# Mutations in an antibody Fv modelled against a sigma-70 region 4 domain

The target is a bacterial protein containing an RNA polymerase sigma factor 70 region 4 type 2 domain. Its modelled binding site is largely helical and mixes aromatic and aliphatic side chains with several arginines.

Target sequence: MSAVIASEAARARMMMEQLPEKQRLAIAFRIDEGMSFREVGEMIGSSESAARVNYFHGIRRLRDLME

Starting antibody Fv, heavy and light variable domains: VH: QVQLKESGPGLVAPSQSLSITCTVSGFPRPIYFDSWIRQPPGKGLEWLGVIISDGFTSYNSAFLSRLSISKDNSKSQVFLKMNSLQTDDTAIYYCVRDEGADDNVWGAGTTVTVSS VL: DVLMTQTPLSLPVSLGDQASISCRSSQSLLDSDGDNYLEWYLQKPGQSPQLLIYKGSNRRSGVPDRFSGSGSGTDFTLKINRVEAEDLGLYYCFQTLDIPYTFGGGTKLEIK

Folding the sequences together gives this model.
Amino acid sequence: MSAVIASEAARARMMMEQLPEKQRLAIAFRIDEGMSFREVGEMIGSSESAARVNYFHGIRRLRDLME
Amino acid sequence: QVQLKESGPGLVAPSQSLSITCTVSGFPRPIYFDSWIRQPPGKGLEWLGVIISDGFTSYNSAFLSRLSISKDNSKSQVFLKMNSLQTDDTAIYYCVRDEGADDNVWGAGTTVTVSS
Amino acid sequence: DVLMTQTPLSLPVSLGDQASISCRSSQSLLDSDGDNYLEWYLQKPGQSPQLLIYKGSNRRSGVPDRFSGSGSGTDFTLKINRVEAEDLGLYYCFQTLDIPYTFGGGTKLEIK
């Protein structure tokens, strides 16, 4: 595994802590737990549509923080 | 730094399927969004859907039943497939890569005409 | 879906004039992160759209400072302080708060 790839993954995990809670949780439930967006919505107290928005906003914000 | 080029069929008959390939050159950032956007004559711009660098997709619900977006990372290609074309699907189709808040790149677009 | 209403549809100007284009959304584009998820694009004749303003008010690198974006929530304005010939074309606002992402209807900036 490239040291650059491992470094970026470690940095991404650090930046996750800076996200708003619902965005961070949406990413974690989707990626770490493999949940559908409906299930993510149930876990964070939102609709499936809002869960999708939180996931996308979270990923976009994570990208911006890693810049 | 990245460049995008769409390749499509030009002319398609009604009720048939559309396939467009977006070829991306340049070095990708770790997190990016690839969208498809179309511009019908006289109607402005219409967002169709997105594929995230991790492979998950989201679609405009108006097209959900007949649209799919996929990619092949080994070839640096993103694909649009749309079924059941009608004449009002005539448009310029663009692929767009978003690698940051001020870092998006549009392809030049490919014109698709749906006519019998 | 978030409806984006753009006015005017056509904006005739003389070179050197100030131009102002309005964009209104059917719901707030201001998110809990404090950012407005609103972009402005210019499409010159025969070209793809190009990003001018992101997050409501930030100029893309390389965009002249005669372009400014303002507003928050549901009401946004693009201003061009001294219109030049290369500024002519179609302007679009675009929201990326909620899926499907949606564009305004466009404003054609053209010579009187």
């Amino acid at each position: 595994m490239s040291a650059v790839i491992a470094s970026e993954a470690a940095r991404a995990r650090m930046m996750m802590e800076q996200l708003p809670e619902k965005q961070r949780l949406a990413i974690a439930f989707r990626i770490d737990e493999g949940m559908s967006f409906r299930e993510v919505g149930e876990m964070i107290g939102s609709s499936e549509s809002a869960a999708r928005v939180n996931y996308f906003h979270g990923i976009r914000r994570l990208r911006d923080l890693m810049e | 730094q990245v460049q995008l080029k769409e390749s499509g069929p030009g002319l398609v008959a009604p009720s048939q399927s559309l396939s467009i390939t977006c070829t991306v050159s340049g070095f990708p950032r770790p997190i990016y969004f690839d969208s498809w956007i179309r511009q019908p004559p006289g109607k402005g711009l219409e967002w169709l859907g997105v594929i995230i660098s991790d492979g998950f997709t989201s679609y405009n619900s108006a097209f959900l039943s007949r649209l799919s977006i996929s990619k092949d990372n080994s070839k640096s290609q993103v694909f649009l497939k749309m079924n059941s074309l009608q004449t009002d699907d005539t448009a310029i189709y663009y692929c767009v890569r978003d690698e940051g808040a001020d870092d998006n790149v549009w392809g030049a677009g490919t014109t698709v005409t749906v006519s019998s | 879906d978030v409806l984006m209403t753009q006015t005017p549809l056509s904006l005739p100007v003389s070179l050197g004039d100030q131009a102002s284009i309005s964009c209104r959304s059917s719901q707030s584009l201001l998110d809990s992160d404090g950012d407005n998820y609103l972009e402005w694009y210019l499409q010159k004749p025969g070209q793809s759209p190009q990003l001018l303003i992101y997050k409501g008010s930030n100029r893309r690198s390389g965009v002249p400072d005669r372009f400014s974006g303002s507003g928050s929530g549901t009401d946004f304005t693009l201003k061009i302080n001294r219109v030049e010939a290369e500024d002519l074309g179609l302007y679009y606002c675009f929201q990326t708060l909620d899926i499907p992402y949606t564009f305004g209807g466009g404003t054609k900036l053209e010579i009187k």

Residues are numbered sequentially along each chain, not by an antibody scheme. The structures and binding effects described here, however plausible, are computed and not measured. Each mutant is compared with the parent, meaning the best design up to that point.

(1) Heavy-chain Ile52Arg alters a CDR-H2 residue that rests against target Tyr55 and Phe56. In the predictions, this mutation appears to compromise binding severely, and the parent is kept. The mutant cannot be placed reliably on the target, so its contacts are unknown. A long, charged side chain is probably a poor substitute for a compact hydrocarbon against these rings, especially on a surface already rich in arginine.

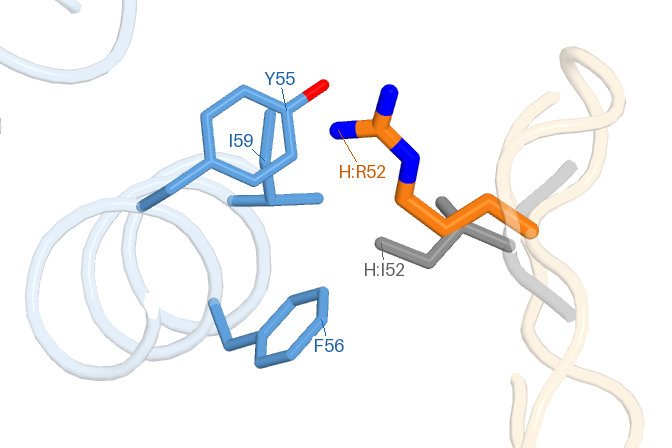
Heavy-chain Ile52Arg is overlaid on the parent's pose near target Tyr55, Phe56 and Ile59, with the old side chain in gray, the new one in orange and target residues in blue. Dashes in these pictures mark polar contacts in a single prediction; the discussion ignores those that don't recur across predictions.

(2) Heavy-chain Phe33Gln replaces a CDR-H1 ring that lies across target Ile59, Arg60 and Arg63. The mutant is predicted to be a far weaker binder than the parent and is set aside. Modelling again yields no trustworthy arrangement of the complex. Glutamine presumably cannot supply the broad nonpolar face that suits isoleucine and the aliphatic stems of the arginines.

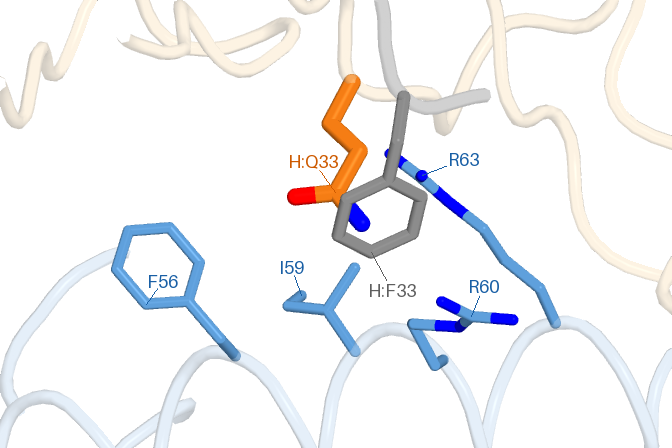
Heavy-chain Phe33Gln is shown with target Phe56, Ile59, Arg60 and Arg63.

(3) Light-chain Ile99Phe enlarges a CDR-L3 residue in contact with target Phe56. With this mutation, the modelled Fv may well bind more strongly, and it becomes the parent. The new ring keeps that contact and also reaches target Val53. Elsewhere, heavy-chain Phe56 moves from target Arg30 to target Phe37, Arg52 and Phe56, while heavy-chain Ile52 and Ser58 lose touch with target Tyr55 and Phe56, respectively. Fuller coverage of the hydrophobic patch is a likely cause of the gain, although the heavy-chain rearrangement may contribute.

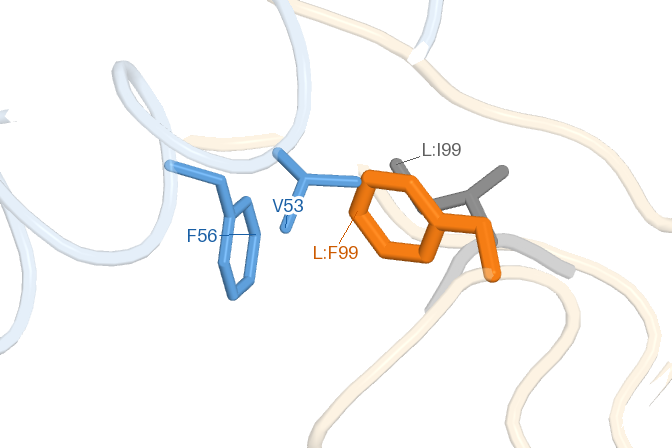
Light-chain Ile99Phe is shown with target Val53 and Phe56.

(4) Heavy-chain Ile31Thr puts a smaller, polar residue where CDR-H1 leans on target Arg63. The mutation tends to leave predicted binding alone and is not retained. Threonine still meets Arg63. Heavy-chain Asp98 gains a salt bridge to target Arg60, and heavy-chain Arg29 approaches the like-charged target Arg63. Meanwhile, light-chain Tyr37 and Thr96 lose their contacts with target Arg60, and light-chain Lys55 loses its salt bridge to target Asp64. The contact at position 31 apparently does not require the full bulk of isoleucine.

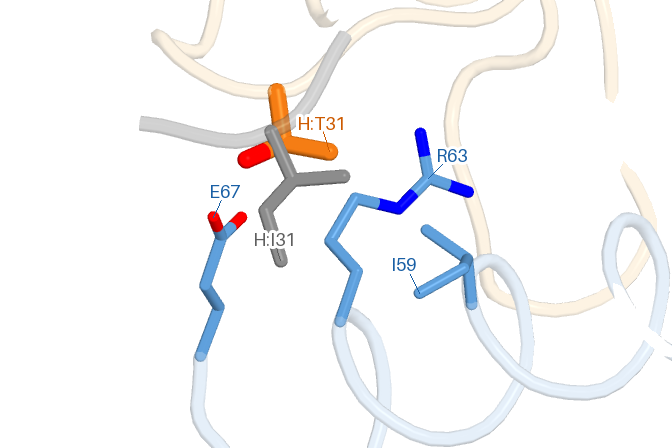
Heavy-chain Ile31Thr is shown with target Ile59, Arg63 and Glu67.

(5) Heavy-chain Gly100Gln adds a side chain at a CDR-H3 position that only grazes target Arg63 and Glu67. Once it is made, the Fv is expected to bind about as before, so the parent stands. Glutamine merely brushes Arg63, which suggests that there is room for it but no useful partner for its amide.

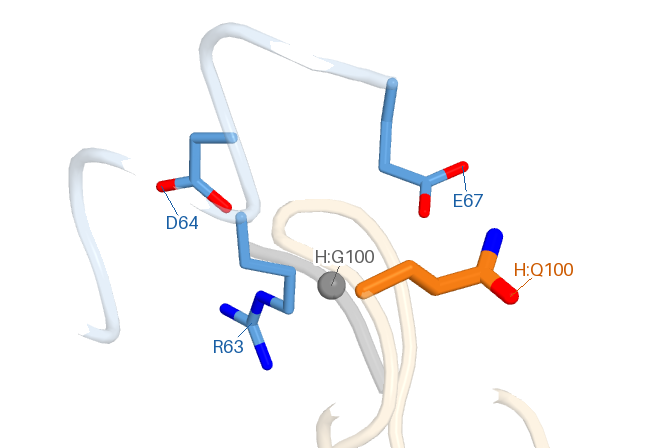
Heavy-chain Gly100Gln is shown with target Arg63, Asp64 and Glu67.

(6) Heavy-chain Phe33Tyr is combined with light-chain Tyr37Trp in CDR-L1. In the parent, the phenylalanine covers target Phe56, Ile59, Arg60 and Arg63, and the tyrosine lies against Arg60. Carrying both mutations, the computed complex appears less stable than the parent, and neither is kept. Heavy-chain Tyr33 hydrogen-bonds to the target backbone at Phe56 and Arg60 but no longer touches Ile59. Light-chain Trp37 stays on target Arg60, and light-chain Asp31 gains a salt bridge to target Arg61. The new polar bonds may fail to repay the cost of burying a hydroxyl, but the bulkier tryptophan could also be responsible.

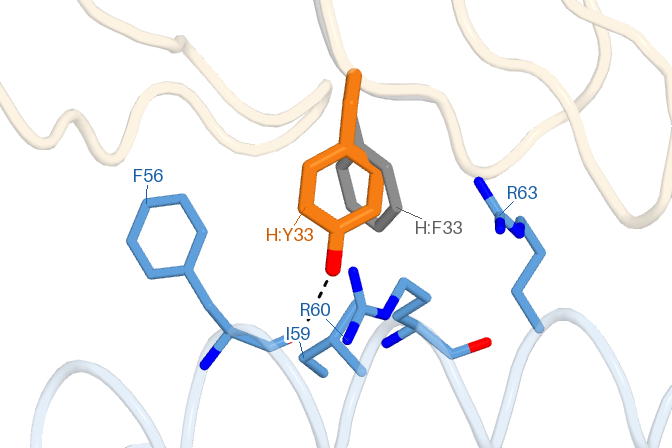
Heavy-chain Phe33Tyr is shown with target Phe56, Ile59, Arg60 and Arg63.

(7) Light-chain Tyr101Val removes a CDR-L3 ring that sits against target Phe56. By the calculations, the mutation appears to be neutral, and the parent is unchanged. Valine makes no lasting contact with the target. Heavy-chain Val50 loses target Phe56 and light-chain Phe99 loses target Val53, while light-chain Leu97 settles against target His57. The tyrosine seems to contribute little on balance, despite its place in the interface.

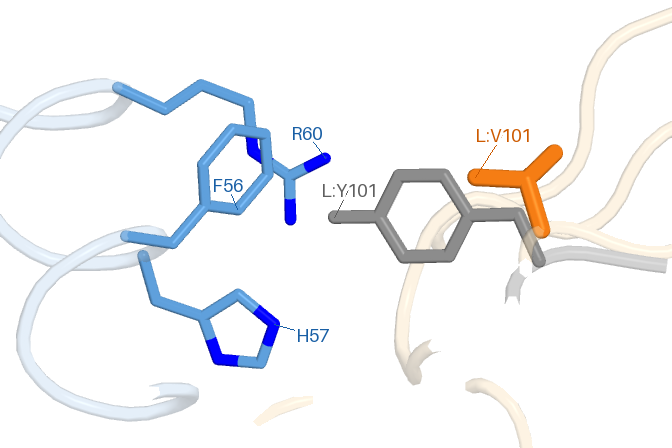
Light-chain Tyr101Val is shown with target Phe56, His57 and Arg60.

(8) Light-chain Leu97Val shortens a CDR-L3 residue whose backbone hydrogen-bonds to target His57. This mutant is a stronger predicted binder than the parent and replaces it. Valine only skims target Val53 and His57, without the hydrogen bond, and light-chain Ser32 now meets target Pro20. These contacts do not readily explain the gain, although the loop may sit more comfortably without the leucine.

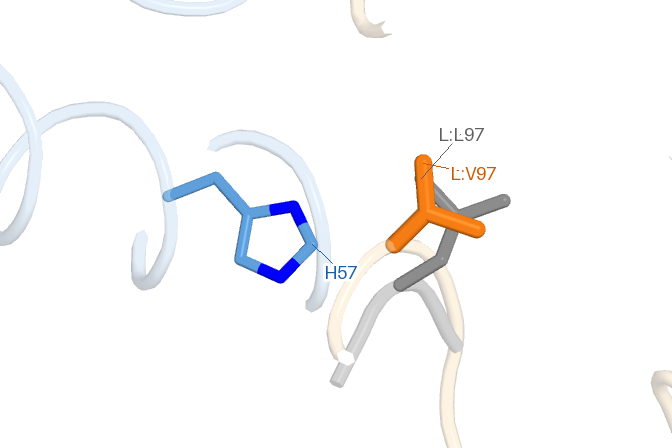
Light-chain Leu97Val is shown with target His57.

(9) Light-chain Tyr37Asn exchanges the CDR-L1 ring beside target Arg60 for a short amide. With it, the modelled Fv may well bind just as before, and tyrosine is retained. Asparagine has no steady partner on the target. Heavy-chain Ile52 gains contact with target Ile59, whereas heavy-chain Ile31 leaves target Arg63, and light-chain Asp31 and Asp33 leave target Gln23 and Pro20, respectively. The ring therefore seems dispensable in this parent.

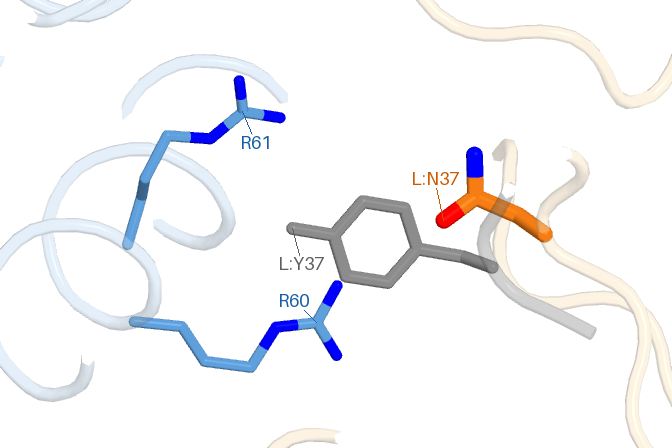
Light-chain Tyr37Asn is shown with target Arg60 and Arg61.

(10) Heavy-chain Phe56Tyr in CDR-H2 is paired with light-chain Asp33Glu in CDR-L1. The phenylalanine nestles among target Phe37, Arg52, Tyr55 and Phe56, while the aspartate touches target Pro20 and forms a salt bridge with Arg61. The pair tends to leave computed binding unchanged and is not carried forward. Tyrosine keeps target Tyr55 and Phe56 but trades Phe37 and Arg52 for packing and a hydrogen bond with Arg30. Glutamate remains against Pro20 and Arg61 without the salt bridge. Gains and losses, including shifts at neighbouring residues, may cancel, but the two mutations cannot be judged separately.

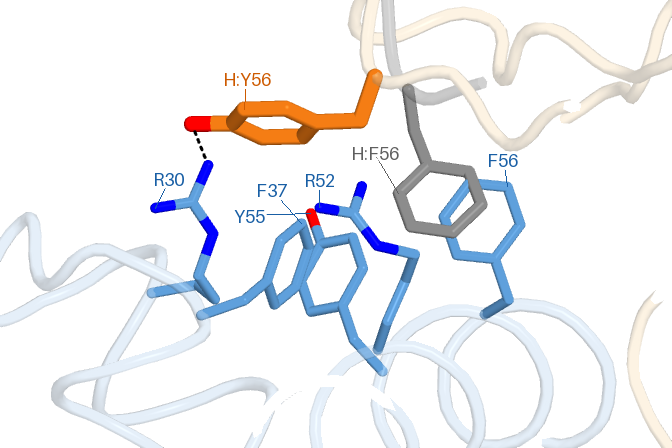
Heavy-chain Phe56Tyr is shown with target Arg30, Phe37, Arg52, Tyr55 and Phe56.

(11) Heavy-chain Asp54Thr in CDR-H2 accompanies light-chain Tyr101Phe in CDR-L3. The aspartate hydrogen-bonds to target Tyr55, and the tyrosine rests on target Phe56 while hydrogen-bonding to His57. Once both are introduced, the Fv is predicted to bind more tightly, and this mutant becomes the parent. Both hydrogen bonds disappear: threonine makes only glancing contact with Tyr55, and phenylalanine keeps the packing on Phe56. Heavy-chain Asp98 gains a salt bridge to target Arg60, and light-chain Asp33 takes over from light-chain Asp31 in bonding to target Gln23. CDR-L1 also loses some packing, and heavy-chain Arg29 nears target Arg63. Shedding polar groups beside the aromatic patch may lower the cost of displacing water, though neither mutation can be credited alone.

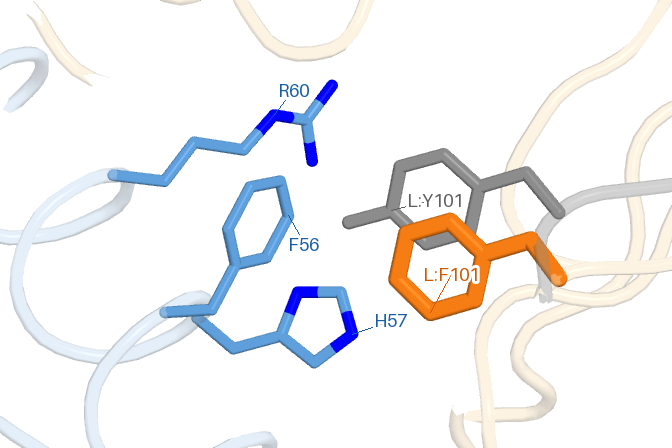
Light-chain Tyr101Phe is shown with target Phe56, His57 and Arg60.

(12) Heavy-chain Ser58Glu places an acid at a CDR-H2 position that scarcely reaches target Arg52. In the model, the mutation appears to make little difference to binding, and serine stays. Glutamate does form a salt bridge with Arg52, and heavy-chain Arg29 is no longer close to target Arg63. The ion pair probably returns about as much as it costs in lost hydration and side-chain freedom.

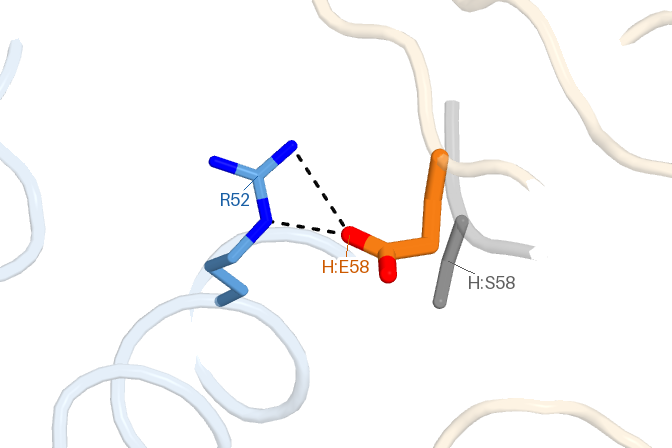
Heavy-chain Ser58Glu is shown with target Arg52.

(13) Light-chain Val97Arg brings a long, positive side chain to a CDR-L3 position in marginal contact with target Val53. The mutant is comparable to the parent in predicted binding and is not adopted. Arginine is just as peripheral, and the hydrogen bonds from light-chain Asp33 to target Gln23 and from light-chain Asp98 to target Ser49 are lost. The side chain likely points toward solvent, where its charge is tolerated.

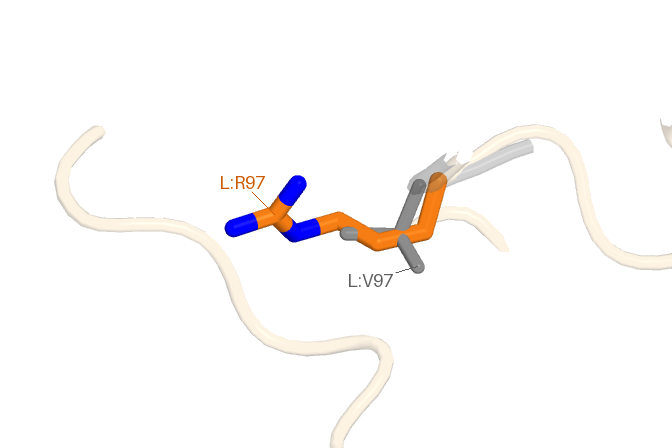
Light-chain Val97Arg is shown alone, with no target residue near enough to be drawn.

(14) Heavy-chain Ile31Leu moves the branch point of the CDR-H1 side chain that abuts target Arg63. With leucine, the Fv is expected to bind much as it did, and the parent is kept. Leucine holds Arg63 and also reaches target Ile59. Together with the threonine mutant, this suggests that the position is fairly indifferent to the exact shape of a modest side chain.

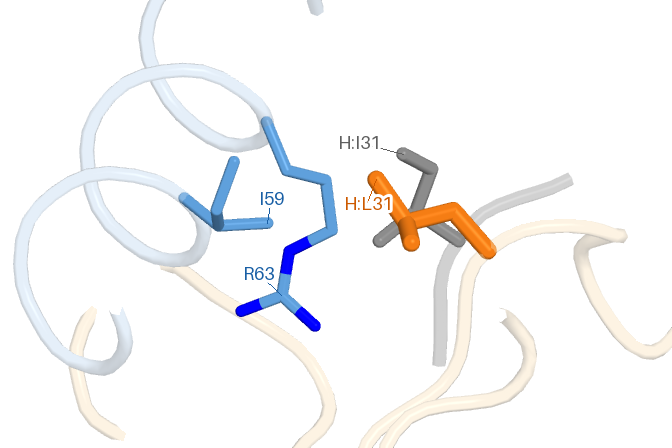
Heavy-chain Ile31Leu is shown with target Ile59 and Arg63.

(15) Heavy-chain Ser58Glu returns alongside light-chain Ser32Asp in CDR-L1. The two serines lie just within reach of target Arg52 and Lys22, respectively. The combination tends to leave predicted affinity where it is, and neither mutation is retained. Glutamate again pairs with Arg52, but aspartate remains on the fringe of Lys22, and light-chain Asp33 loses its hydrogen bond to target Gln23. Since Ser58Glu alone is also neutral, the second acid seems to add nothing, perhaps because it stays in water.

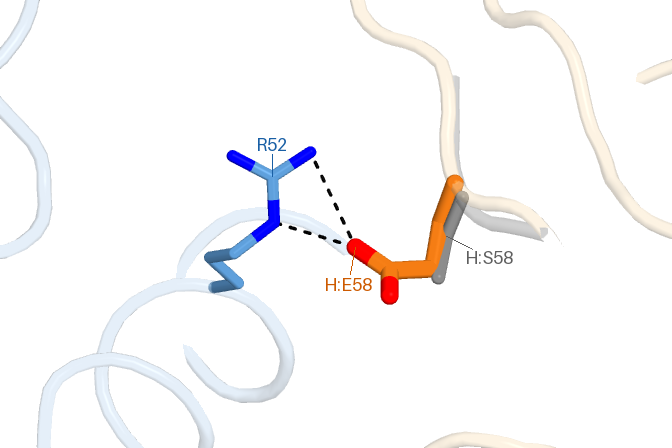
Heavy-chain Ser58Glu, from the double mutant, is shown with target Arg52.

(16) Light-chain Phe99Arg replaces the CDR-L3 ring that now spans target Arg52, Val53 and Phe56. Carrying this mutation, the modelled complex appears far less stable than the parent, and phenylalanine stays. Arginine gives up that packing and sets its positive charge close to Arg52. The salt bridges from heavy-chain Arg29 to target Glu67 and from heavy-chain Asp98 to target Arg60 also break, although the light chain gains contacts with target Arg60, Arg61 and Asp64. Lost hydrophobic cover and charge repulsion are the likely causes, consistent with phenylalanine faring best here, isoleucine next and arginine worst.

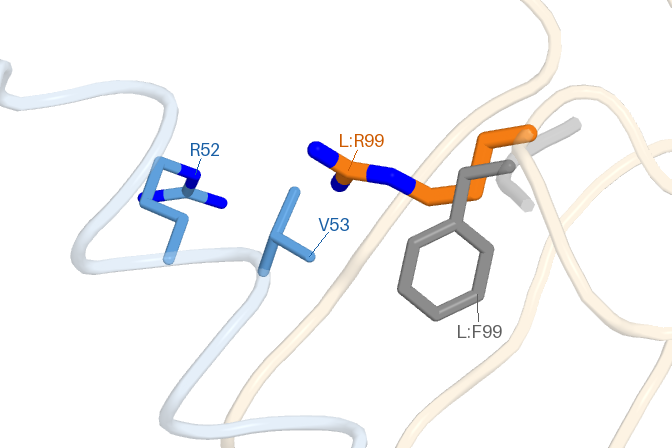
Light-chain Phe99Arg is shown with target Arg52 and Val53, with the parent overlaid on the mutant's pose.

The best design overall is mutant 11, which carries heavy-chain Asp54Thr and light-chain Leu97Val, Ile99Phe and Tyr101Phe. It is predicted to bind far better than the starting Fv, and its interface is modelled with confidence.

Final sequence: VH: QVQLKESGPGLVAPSQSLSITCTVSGFPRPIYFDSWIRQPPGKGLEWLGVIISTGFTSYNSAFLSRLSISKDNSKSQVFLKMNSLQTDDTAIYYCVRDEGADDNVWGAGTTVTVSS VL: DVLMTQTPLSLPVSLGDQASISCRSSQSLLDSDGDNYLEWYLQKPGQSPQLLIYKGSNRRSGVPDRFSGSGSGTDFTLKINRVEAEDLGLYYCFQTVDFPFTFGGGTKLEIK

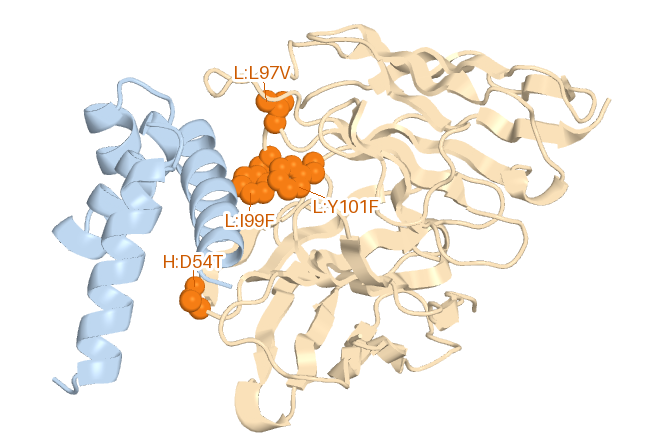
The whole final complex is shown with the target in pale blue, the Fv in pale orange and the side chains that differ from the start as orange spheres.

The predictions favor a binder that covers target Val53, Tyr55, Phe56 and Ile59 with nonpolar side chains. The clearest preferences are for phenylalanine at light-chain 99 and heavy-chain 33, and for a hydrophobic residue such as isoleucine at heavy-chain 52. Heavy-chain Val50 and Phe56 and light-chain Phe101 complete this surface. Phe101 is favored jointly with threonine at heavy-chain 54, and valine is preferred to leucine at light-chain 97, where arginine does about as well as valine.

Around this core, the final model sets acids against the target's arginines: heavy-chain Asp98 pairs with Arg60 and Arg63, and light-chain Asp33 and Asp35 pair with Arg61. Further acids at heavy-chain 58 and light-chain 32 bring no predicted benefit, even when a salt bridge forms, and heavy-chain 31 and 100 tolerate the substitutions tried. The predictions disfavor heavy-chain Tyr33 combined with light-chain Trp37. They weigh most heavily against placing a charged or strongly polar residue in the core, as with arginine at heavy-chain 52 or light-chain 99 and glutamine at heavy-chain 33.